# Mutating a minibinder against 3-hydroxyacyl-ACP dehydratase

The target was 3-hydroxyacyl-ACP dehydratase from Holophagaceae.

Target sequence: MPFPGELRAKAGDPGTFALQVEENHPAFEGHFPHEPILSGLIQVDWAIRLGREVFACPGTFQGLEHLKFQAPIRPEEPLELDLTWDAAAGHLEFCYSGREGRKSQGIAVFRPTP

Starting binder sequence: GRTFELRVEVPAEVIDRPAVETEDEVNMWVEPDPDDPERAIVEIIFPERPAVGTIVRVLTGPDGPYEEYIITEEDQ

The two are predicted to dock like this:
Amino acid sequence: MPFPGELRAKAGDPGTFALQVEENHPAFEGHFPHEPILSGLIQVDWAIRLGREVFACPGTFQGLEHLKFQAPIRPEEPLELDLTWDAAAGHLEFCYSGREGRKSQGIAVFRPTP
Amino acid sequence: GRTFELRVEVPAEVIDRPAVETEDEVNMWVEPDPDDPERAIVEIIFPERPAVGTIVRVLTGPDGPYEEYIITEEDQ
């Protein structure tokens, strides 16, 4: 799934992104009829891909911890994505937030490849 | 015990991608199927049993679609 057309890293904070998903983005196709909502699968996919770009996140993806979706993300909604990498644990923490608070969060767990 | 687990077999190409979406907080683990190199196993762990009627969406292919599982009394 392509990144949204409006996606920008915040200067001086390499793990923080401002983003906004355009109404005609492929991510909304069929999800859902009459109420376009950004799927949690795509939210996690974008967080992991951006985390790997910024922090490398070396190792093999093993799973997700503390994954929760508190509120729907809608088209054209201004968002912030905060990424934190704990290299000792192999944990990529992500949090999506909008103007009214947190949308989702979780921890992607990576293990060293032998 | 008090945790509830859902195990789903998926194509191996989704092993490094998230395969689950649900309302509850969950842990998810992905591992190769030891008996089938073309498959992977997704284990979804709820800290407590989810309410009956809770929807769990699992990706069943590299591009979707996802499948919905509805938690029932029989899943205990």
């Amino acid at each position: 799934m392509p990144f949204p057309g409006e996606l920008r890293a915040k200067a001086g904070d390499p793990g923080t992104f401002a983003l906004q998903v355009e109404e005609n983005h492929p991510a909304f196709e069929g999800h859902f009829p009459h109420e376009p909502i950004l799927s949690g699968l795509i939210q996690v996919d974008w967080a992991i891909r951006l985390g790997r770009e910024v922090f490398a996140c070396p190792g093999t993806f093993q799973g997700l911890e503390h994954l929760k979706f508190q509120a729907p993300i809608r088209p054209e909604e201004p968002l912030e994505l905060d990424l934190t990498w704990d290299a000792a644990a192999g944990h990529l923490e992500f949090c999506y937030s909008g103007r009214e608070g947190r949308k989702s969060q979780g921890i992607a767990v990576f293990r060293p490849t032998p | 015990g008090r945790t509830f687990e859902l195990r789903v077999e998926v194509p191996a190409e989704v092993i490094d991608r998230p395969a689950v979406e649900t309302e509850d907080e969950v842990n998810m683990w992905v591992e190769p199927d030891p008996d089938d190199p073309e498959r992977a196993i997704v284990e979804i762990i709820f800290p407590e049993r989810p309410a009956v009627g809770t929807i769990v969406r699992v990706l069943t292919g590299p591009d979707g679609p996802y499948e919905e599982y509805i938690i029932t009394e029989e899943d205990q």

Structures and binding changes alike were computed, not measured, with each outcome reflecting how a variant's predicted interface scored.

## Trial 1: p.Gly64Tyr

With p.Gly64Tyr in one of its loops, the binder was predicted to bind more tightly than the starting design. Glycine had made no stable contact, whereas tyrosine lay against target Met1, Ile42 and Asp45 and hydrogen-bonded to Asp45. A ring tipped with a hydroxyl probably suited this mixture of hydrophobic and acidic groups. Elsewhere, binder Pro18 traded target Val44 and Leu64 for Phe61, and binder Ala19 met target Leu41 and Val44. This variant became the working design.

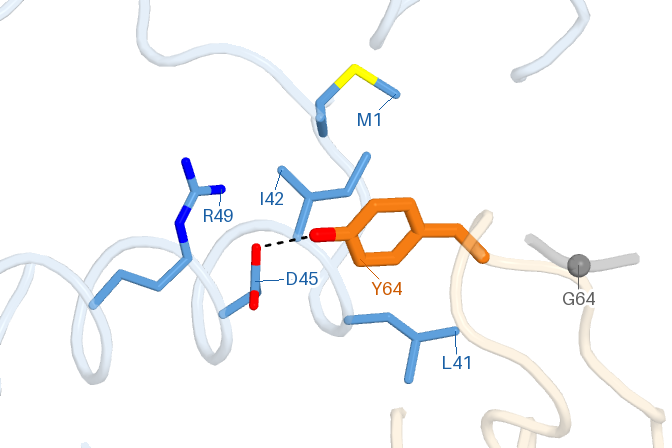
The p.Gly64Tyr site, with the old residue in gray, the new side chain in orange, and target Met1, Leu41, Ile42, Asp45 and Arg49 in blue. Each close-up shows one of several predicted models, with close polar atoms joined by dashes; the text goes by what most predictions agree on, which may be fewer bonds.

## Trial 2: p.Ile15Arg/p.Pro18Ser

The loop mutations p.Ile15Arg/p.Pro18Ser scored far above the working design, and both were kept. The contacts did not explain the gain. Binder Arg15 only grazed target Thr60 and Phe61, much as isoleucine had grazed Phe61, and Ser18 replaced proline's packing against target Phe61 with faint contacts to Phe61 and Leu64. Removing proline's backbone constraint or an exposed hydrophobic group may have helped the loop, but the two effects could not be separated.

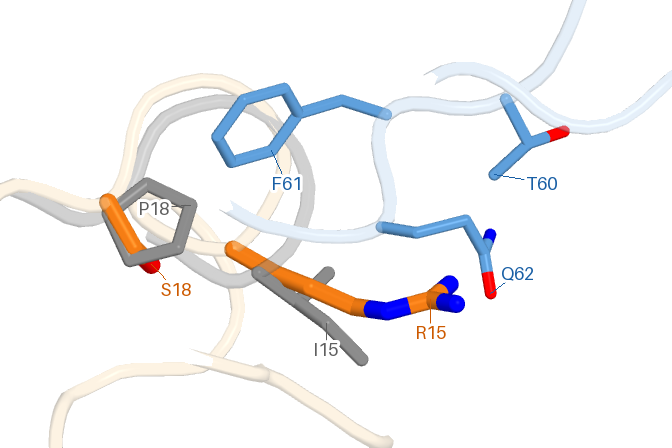
The mutations p.Ile15Arg/p.Pro18Ser beside target Thr60, Phe61 and Gln62.

## Trial 3: p.Arg15Pro/p.Trp29Gln

The variant p.Arg15Pro/p.Trp29Gln was predicted to bind much more weakly than the working design. On the binder's third strand, Trp29 had covered target Gln62, Gly63, Glu65 and Val109; glutamine merely brushed the first two. Binder Pro15 made no lasting contact, and Tyr64 lost a hydrogen bond to the backbone of target Met1. Losing the broad indole ring was a plausible cause, although proline may also have distorted its loop.

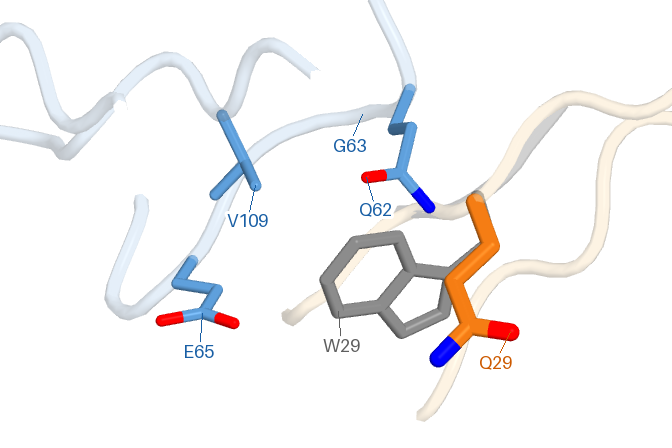
The p.Trp29Gln site with target Gln62, Gly63, Glu65 and Val109.

## Trial 4: p.Ser18His/p.Leu59Ile

By the score, p.Ser18His/p.Leu59Ile was far inferior to the working design. Binder His18 remained only lightly engaged, adding target Val44 to serine's faint contacts, and Ile59, on the fifth strand, met target Leu41 as leucine had. Binder Val30 lost its packing against target Phe61, and the hydrogen bond from Tyr64 to target Met1 disappeared. These scattered changes pointed clearly to neither mutation.

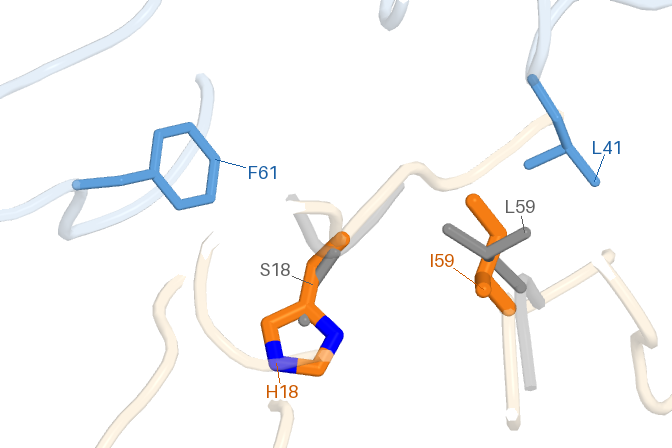
The mutations p.Ser18His/p.Leu59Ile with target Leu41 and Phe61.

## Trial 5: p.Val26Ile/p.Met28Phe

Two mutations on the third strand, p.Val26Ile/p.Met28Phe, scored far below the working design. The variant could not be placed reliably on the target. Previously, binder Val26 had paired its backbone with target His66 and Leu67, while Met28 had paired with target Leu64 and nestled against Phe61, Gly63 and Leu64. Such pairing requires a close approach, which extra bulk at either position may have obstructed.

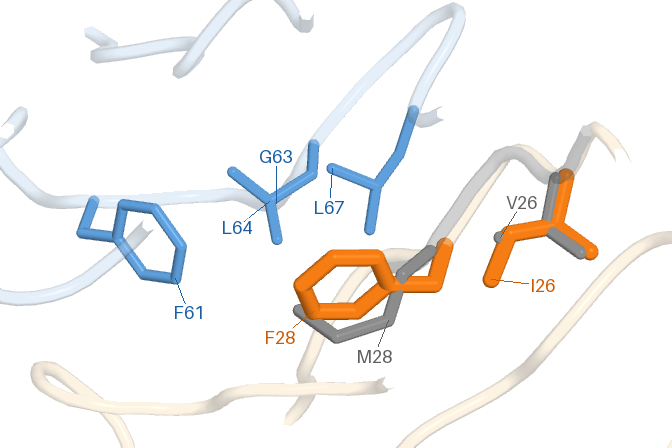
The p.Val26Ile/p.Met28Phe variant laid onto the earlier design's pose, with target Phe61, Gly63, Leu64 and Leu67.

## Trial 6: p.Glu25Arg

The charge reversal p.Glu25Arg, in the loop before the third strand, was predicted to bind far worse than the working design. Glutamate had hydrogen-bonded to target His66 and rested against both His66 and Lys68. Arginine kept only the packing against His66. It probably suffered because its side chain could not accept a hydrogen bond and brought positive charge near the lysine.

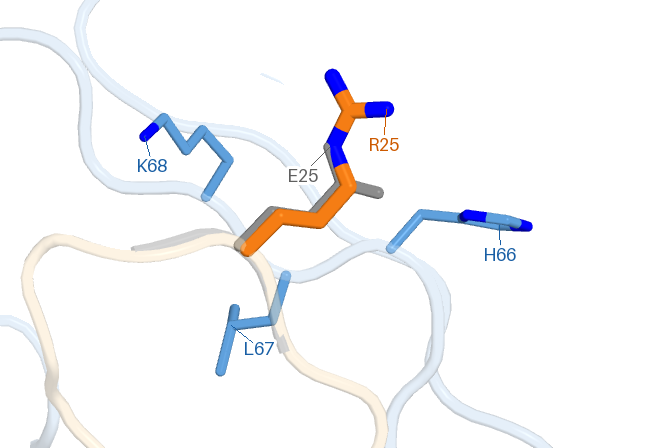
The p.Glu25Arg site beside target His66, Leu67 and Lys68.

## Trial 7: p.Arg15Val/p.Leu59Phe

Much weaker binding than the working design's was predicted for p.Arg15Val/p.Leu59Phe. Binder Val15 hardly touched the target, but Phe59 reached beyond target Leu41 to Phe32 and Ser39. Meanwhile, binder Glu21 lost its packing against target Ser39, Gly40 and Leu41. The larger ring may have gained contacts at that residue's expense, though the loss of Arg15 could also have mattered.

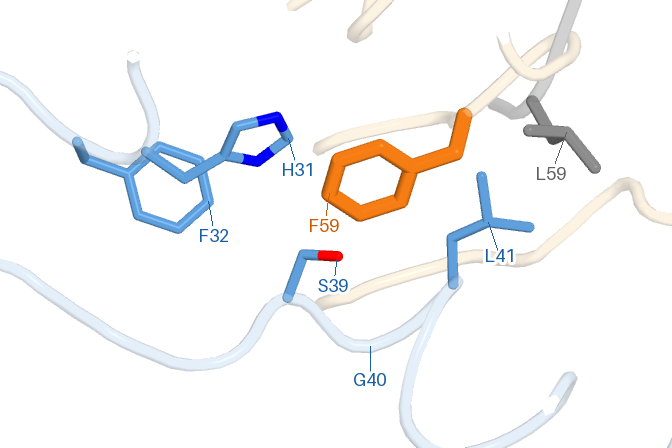
The p.Leu59Phe site with target His31, Phe32, Ser39, Gly40 and Leu41.

## Trial 8: p.Glu5Arg/p.Ala19Ser

The pair p.Glu5Arg/p.Ala19Ser, on the first and second strands respectively, was superior by the score, and both joined the working design. Binder position 5 made no stable target contact before or after. Ser19 kept alanine's contact with target Val44 but not Leu41. Binder Asn27 regained packing against target Glu65, while Glu21 lost it against target Ser39. These small shifts offered no clear explanation, and neither mutation could be credited alone.

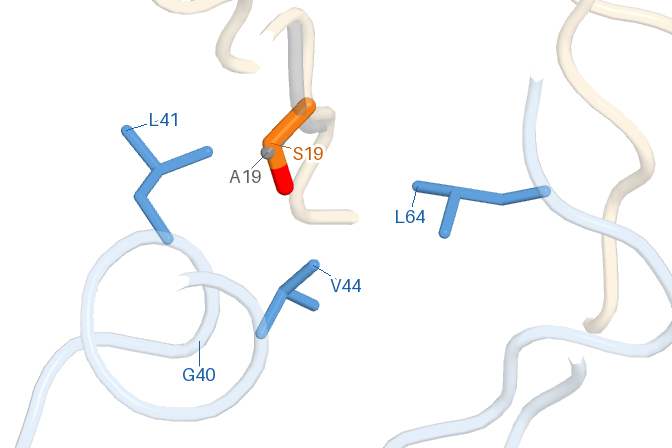
The p.Ala19Ser site with target Gly40, Leu41, Val44 and Leu64.

## Trial 9: p.Glu25Leu/p.Tyr64Glu

Mutating two loops with p.Glu25Leu/p.Tyr64Glu gave a variant that scored far below the updated working design. No dependable bound arrangement emerged. Leucine could not reproduce the hydrogen bond from binder Glu25 to target His66, and glutamate in place of Tyr64 would have brought negative charge toward target Asp45. Either mismatch might have been responsible.

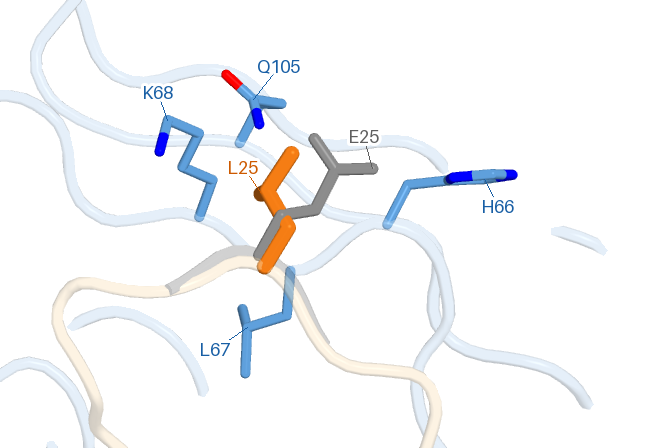
The p.Glu25Leu site, with the variant overlaid on the earlier design's pose, near target His66, Leu67, Lys68 and Gln105.

## Trial 10: p.Val30Ser/p.Tyr64Gly

The combination p.Val30Ser/p.Tyr64Gly was predicted to bind worse than the working design. On the third strand, binder Ser30 preserved the backbone hydrogen bond with target Gln62 but lost valine's packing against Phe61. Returning binder position 64 to glycine removed its contacts with target Met1, Ile42 and Asp45. The decline fitted the benefit of tyrosine in trial 1, although both mutations removed packing.

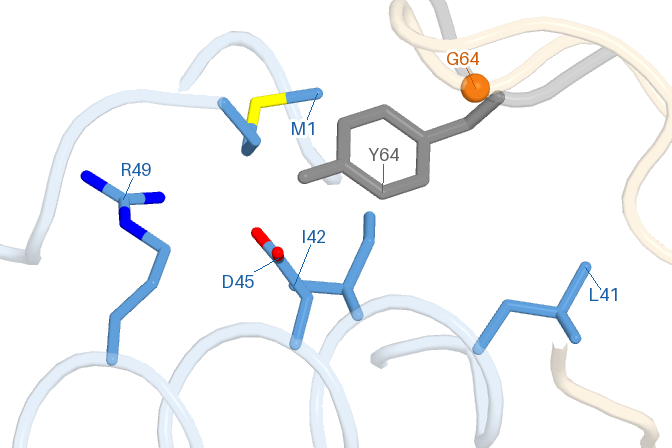
The p.Tyr64Gly site with target Met1, Leu41, Ile42, Asp45 and Arg49.

## Trial 11: p.Glu25Tyr/p.Val26Gln

The neighboring mutations p.Glu25Tyr/p.Val26Gln were far inferior to the working design by the score. The binder's position became uncertain, so new contacts could not be read. The pair removed both the acidic group beside target His66 and Lys68 and the compact hydrophobic side chain against target Leu67, which may have loosened this end of the paired strand.

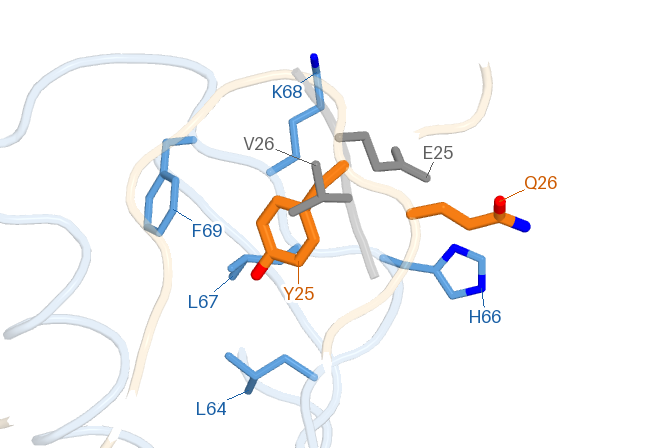
The p.Glu25Tyr/p.Val26Gln variant superimposed on the earlier design's pose, with target Leu64, His66, Leu67, Lys68 and Phe69.

## Trial 12: p.Ser19Ile/p.Tyr64Asn

With p.Ser19Ile/p.Tyr64Asn, the binder was predicted to bind much more weakly than the working design. Binder Ile19 added target Leu41 to the existing Val44 contact, but Asn64 held none of tyrosine's contacts, and Val30 came away from target Phe61. Asparagine was probably too short to stand in for tyrosine, despite its ability to hydrogen-bond. Crowding by isoleucine may have added to the loss.

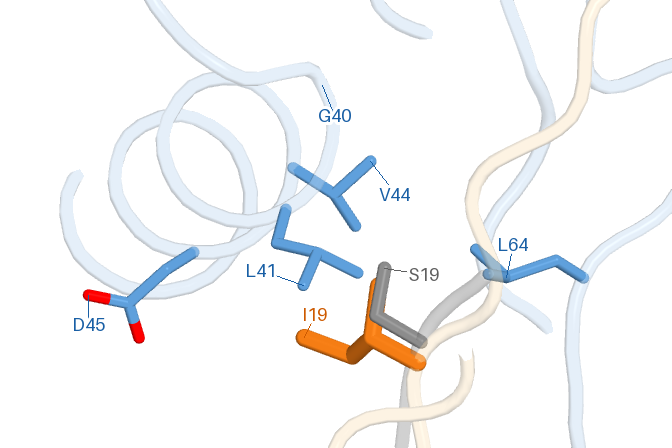
The p.Ser19Ile site with target Gly40, Leu41, Val44, Asp45 and Leu64.

## Trial 13: p.Glu25Tyr

On its own, p.Glu25Tyr scored far below the working design. The prediction again failed to settle on a trustworthy complex, showing that this mutation could produce a loss like that of trial 11 with binder Val26 intact. Since both neutral tyrosine and positive arginine fared poorly, the likely need beside target His66 and Lys68 was for glutamate's negative charge or smaller size.

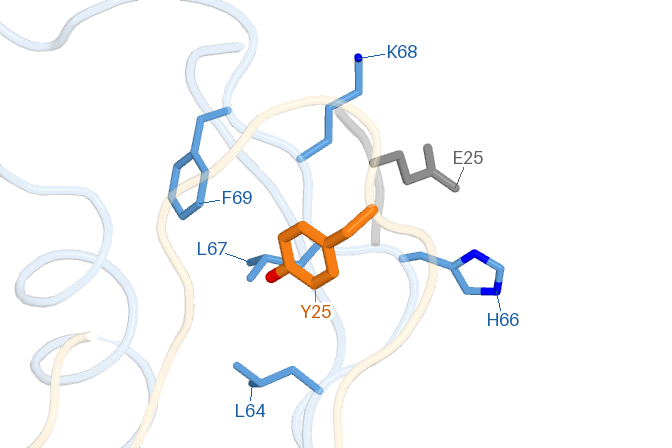
The p.Glu25Tyr variant laid onto the earlier design's pose, with target Leu64, His66, Leu67, Lys68 and Phe69.

## Trial 14: p.Asp16Met/p.Asn27Ala

Far worse binding was predicted for p.Asp16Met/p.Asn27Ala than for the working design. How the variant sat on the target was unresolved. In its loop, binder Asp16 had only skimmed target Phe61, whereas Asn27, on the third strand, had lain against target Glu65 and hydrogen-bonded to the His66 backbone. Truncating asparagine was thus the more obvious suspect, but it was not tested alone.

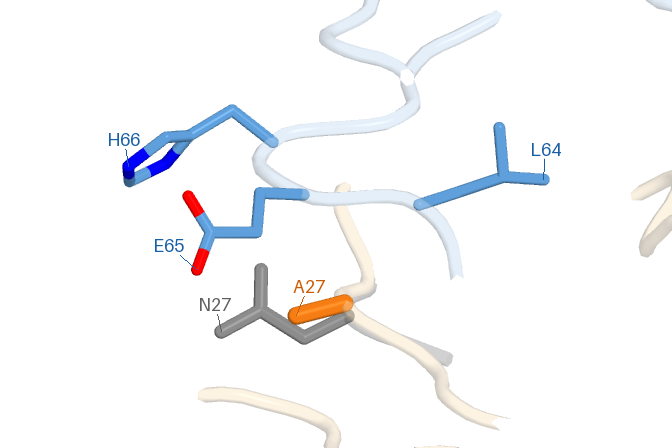
The p.Asn27Ala site, with the variant placed in the earlier design's pose, beside target Leu64, Glu65 and His66.

## Trial 15: p.Val26Glu/p.Tyr64Leu

Compared with the working design, p.Val26Glu/p.Tyr64Leu was greatly inferior by the score. It yielded no reliable binding geometry. Judging from the old contacts, binder Glu26 would have set a charge against hydrophobic target Leu67, and leucine lacked the hydroxyl that tyrosine could offer target Asp45. Both changes plausibly contributed.

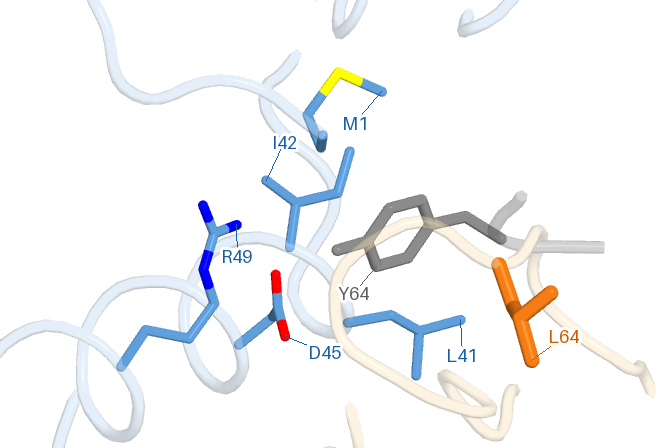
The p.Tyr64Leu site, with the variant overlaid on the earlier design's pose, near target Met1, Leu41, Ile42, Asp45 and Arg49.

## Trial 16: p.Asp24Trp/p.Val26Tyr

Two aromatic replacements, p.Asp24Trp/p.Val26Tyr, scored far below the working design. The modelled complex was too uncertain to interpret. Binder Asp24 had lightly touched target Leu67 from its loop, and Val26 had packed against the same residue, so there may have been too little room for large rings. Like the earlier Val26 replacements, this one came with a second mutation, leaving its own cost unknown.

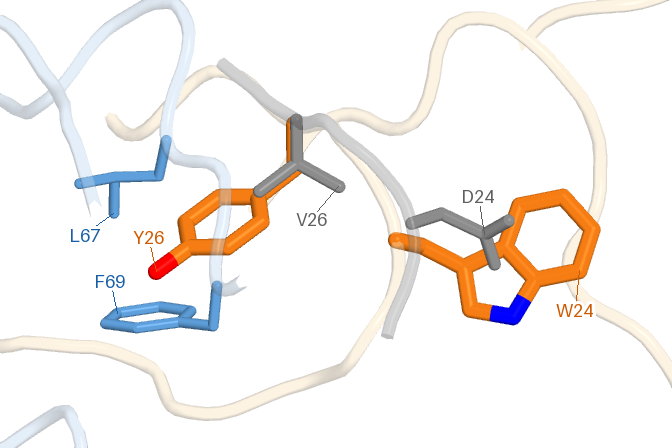
The mutations p.Asp24Trp/p.Val26Tyr with target Leu67 and Phe69.

## Trial 17: p.Glu21Asp/p.Arg57Thr

Shortening two side chains with p.Glu21Asp/p.Arg57Thr left the score about level with that of the working design, which was retained. On the second strand, binder Asp21 preserved glutamate's hydrogen bond to the backbone of target Gly40 and its packing against Gly40, Leu41 and Phe69. On the fifth, Thr57 gave up only a glancing contact with target Phe32. The shorter acid apparently did the same job, and arginine seemed dispensable in this setting.

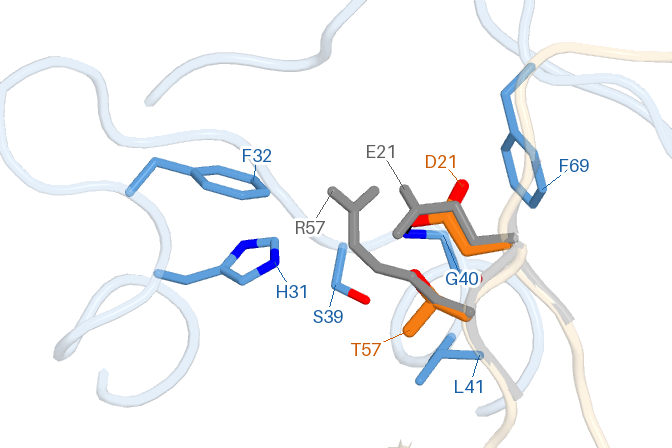
The mutations p.Glu21Asp/p.Arg57Thr with target His31, Phe32, Ser39, Gly40, Leu41 and Phe69.

## Trial 18: p.Asp16Phe/p.Glu21Tyr

The variant p.Asp16Phe/p.Glu21Tyr was predicted to bind far more weakly than the working design. Binder Phe16 gained packing against target Thr60. Tyr21 still met target Gly40, Leu41 and Phe69 but lost the hydrogen bond to the Gly40 backbone. Binder Trp29 and Val30 also lost contact with target Gly63 and Phe61, respectively. Alongside trial 17, this suggested that the hydrogen bond mattered, although Phe16 could have shared responsibility.

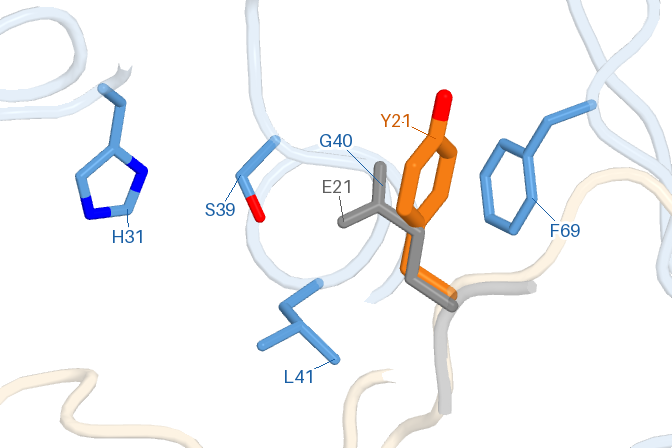
The p.Glu21Tyr site with target His31, Ser39, Gly40, Leu41 and Phe69.

## The final design: p.Glu5Arg/p.Ile15Arg/p.Pro18Ser/p.Ala19Ser/p.Gly64Tyr

The best design overall came from trial 8 and also carried the mutations from trials 1 and 2. It scored far above the starting design, and its interface was predicted with confidence.

Final binder sequence: GRTFRLRVEVPAEVRDRSSVETEDEVNMWVEPDPDDPERAIVEIIFPERPAVGTIVRVLTGPDYPYEEYIITEEDQ

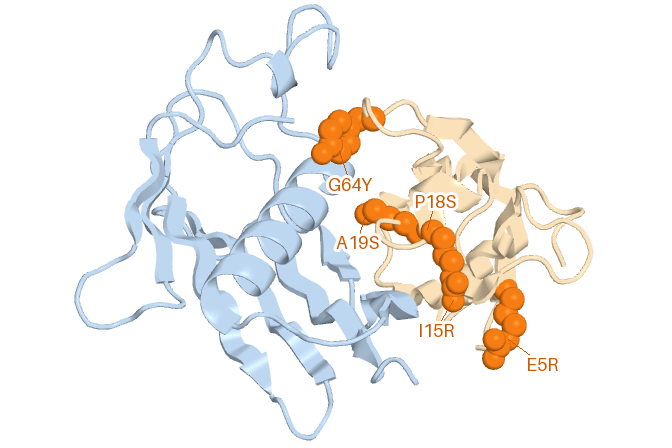
The whole final complex, with the target in pale blue, the binder in pale orange and the side chains that differ from the start as orange spheres.

## What this target wanted from a binder

The predictions favored a binder strand paired with the target's backbone, through binder Val26, Met28 and Val30, along the stretch from target Gln62 to Leu67. Those positions carried modest hydrophobic side chains, with a hydrogen-bonding Asn27 and a broad aromatic Trp29 between them. Every variant that altered this strand scored lower, although each carried two mutations.

Around the strand, the clearest preferences were for tyrosine at binder position 64, against target Met1, Ile42 and Asp45, and glutamate at binder position 25, beside target His66 and Lys68. Paired mutations also supported an acid of either length at binder position 21, bonded to the backbone of target Gly40, and leucine at position 59, against target Leu41. Binder Arg15 with Ser18, and Arg5 with Ser19, were favored as pairs for reasons the contacts left unclear.

The predictions argued against arginine or tyrosine at binder position 25, removing the ring at 29 or 64, and adding bulk or polarity to the strand's hydrophobic positions. Larger side chains at binder positions 16, 19 and 59 each gained contacts in variants that scored far lower, so extra contact alone was a poor guide to predicted binding.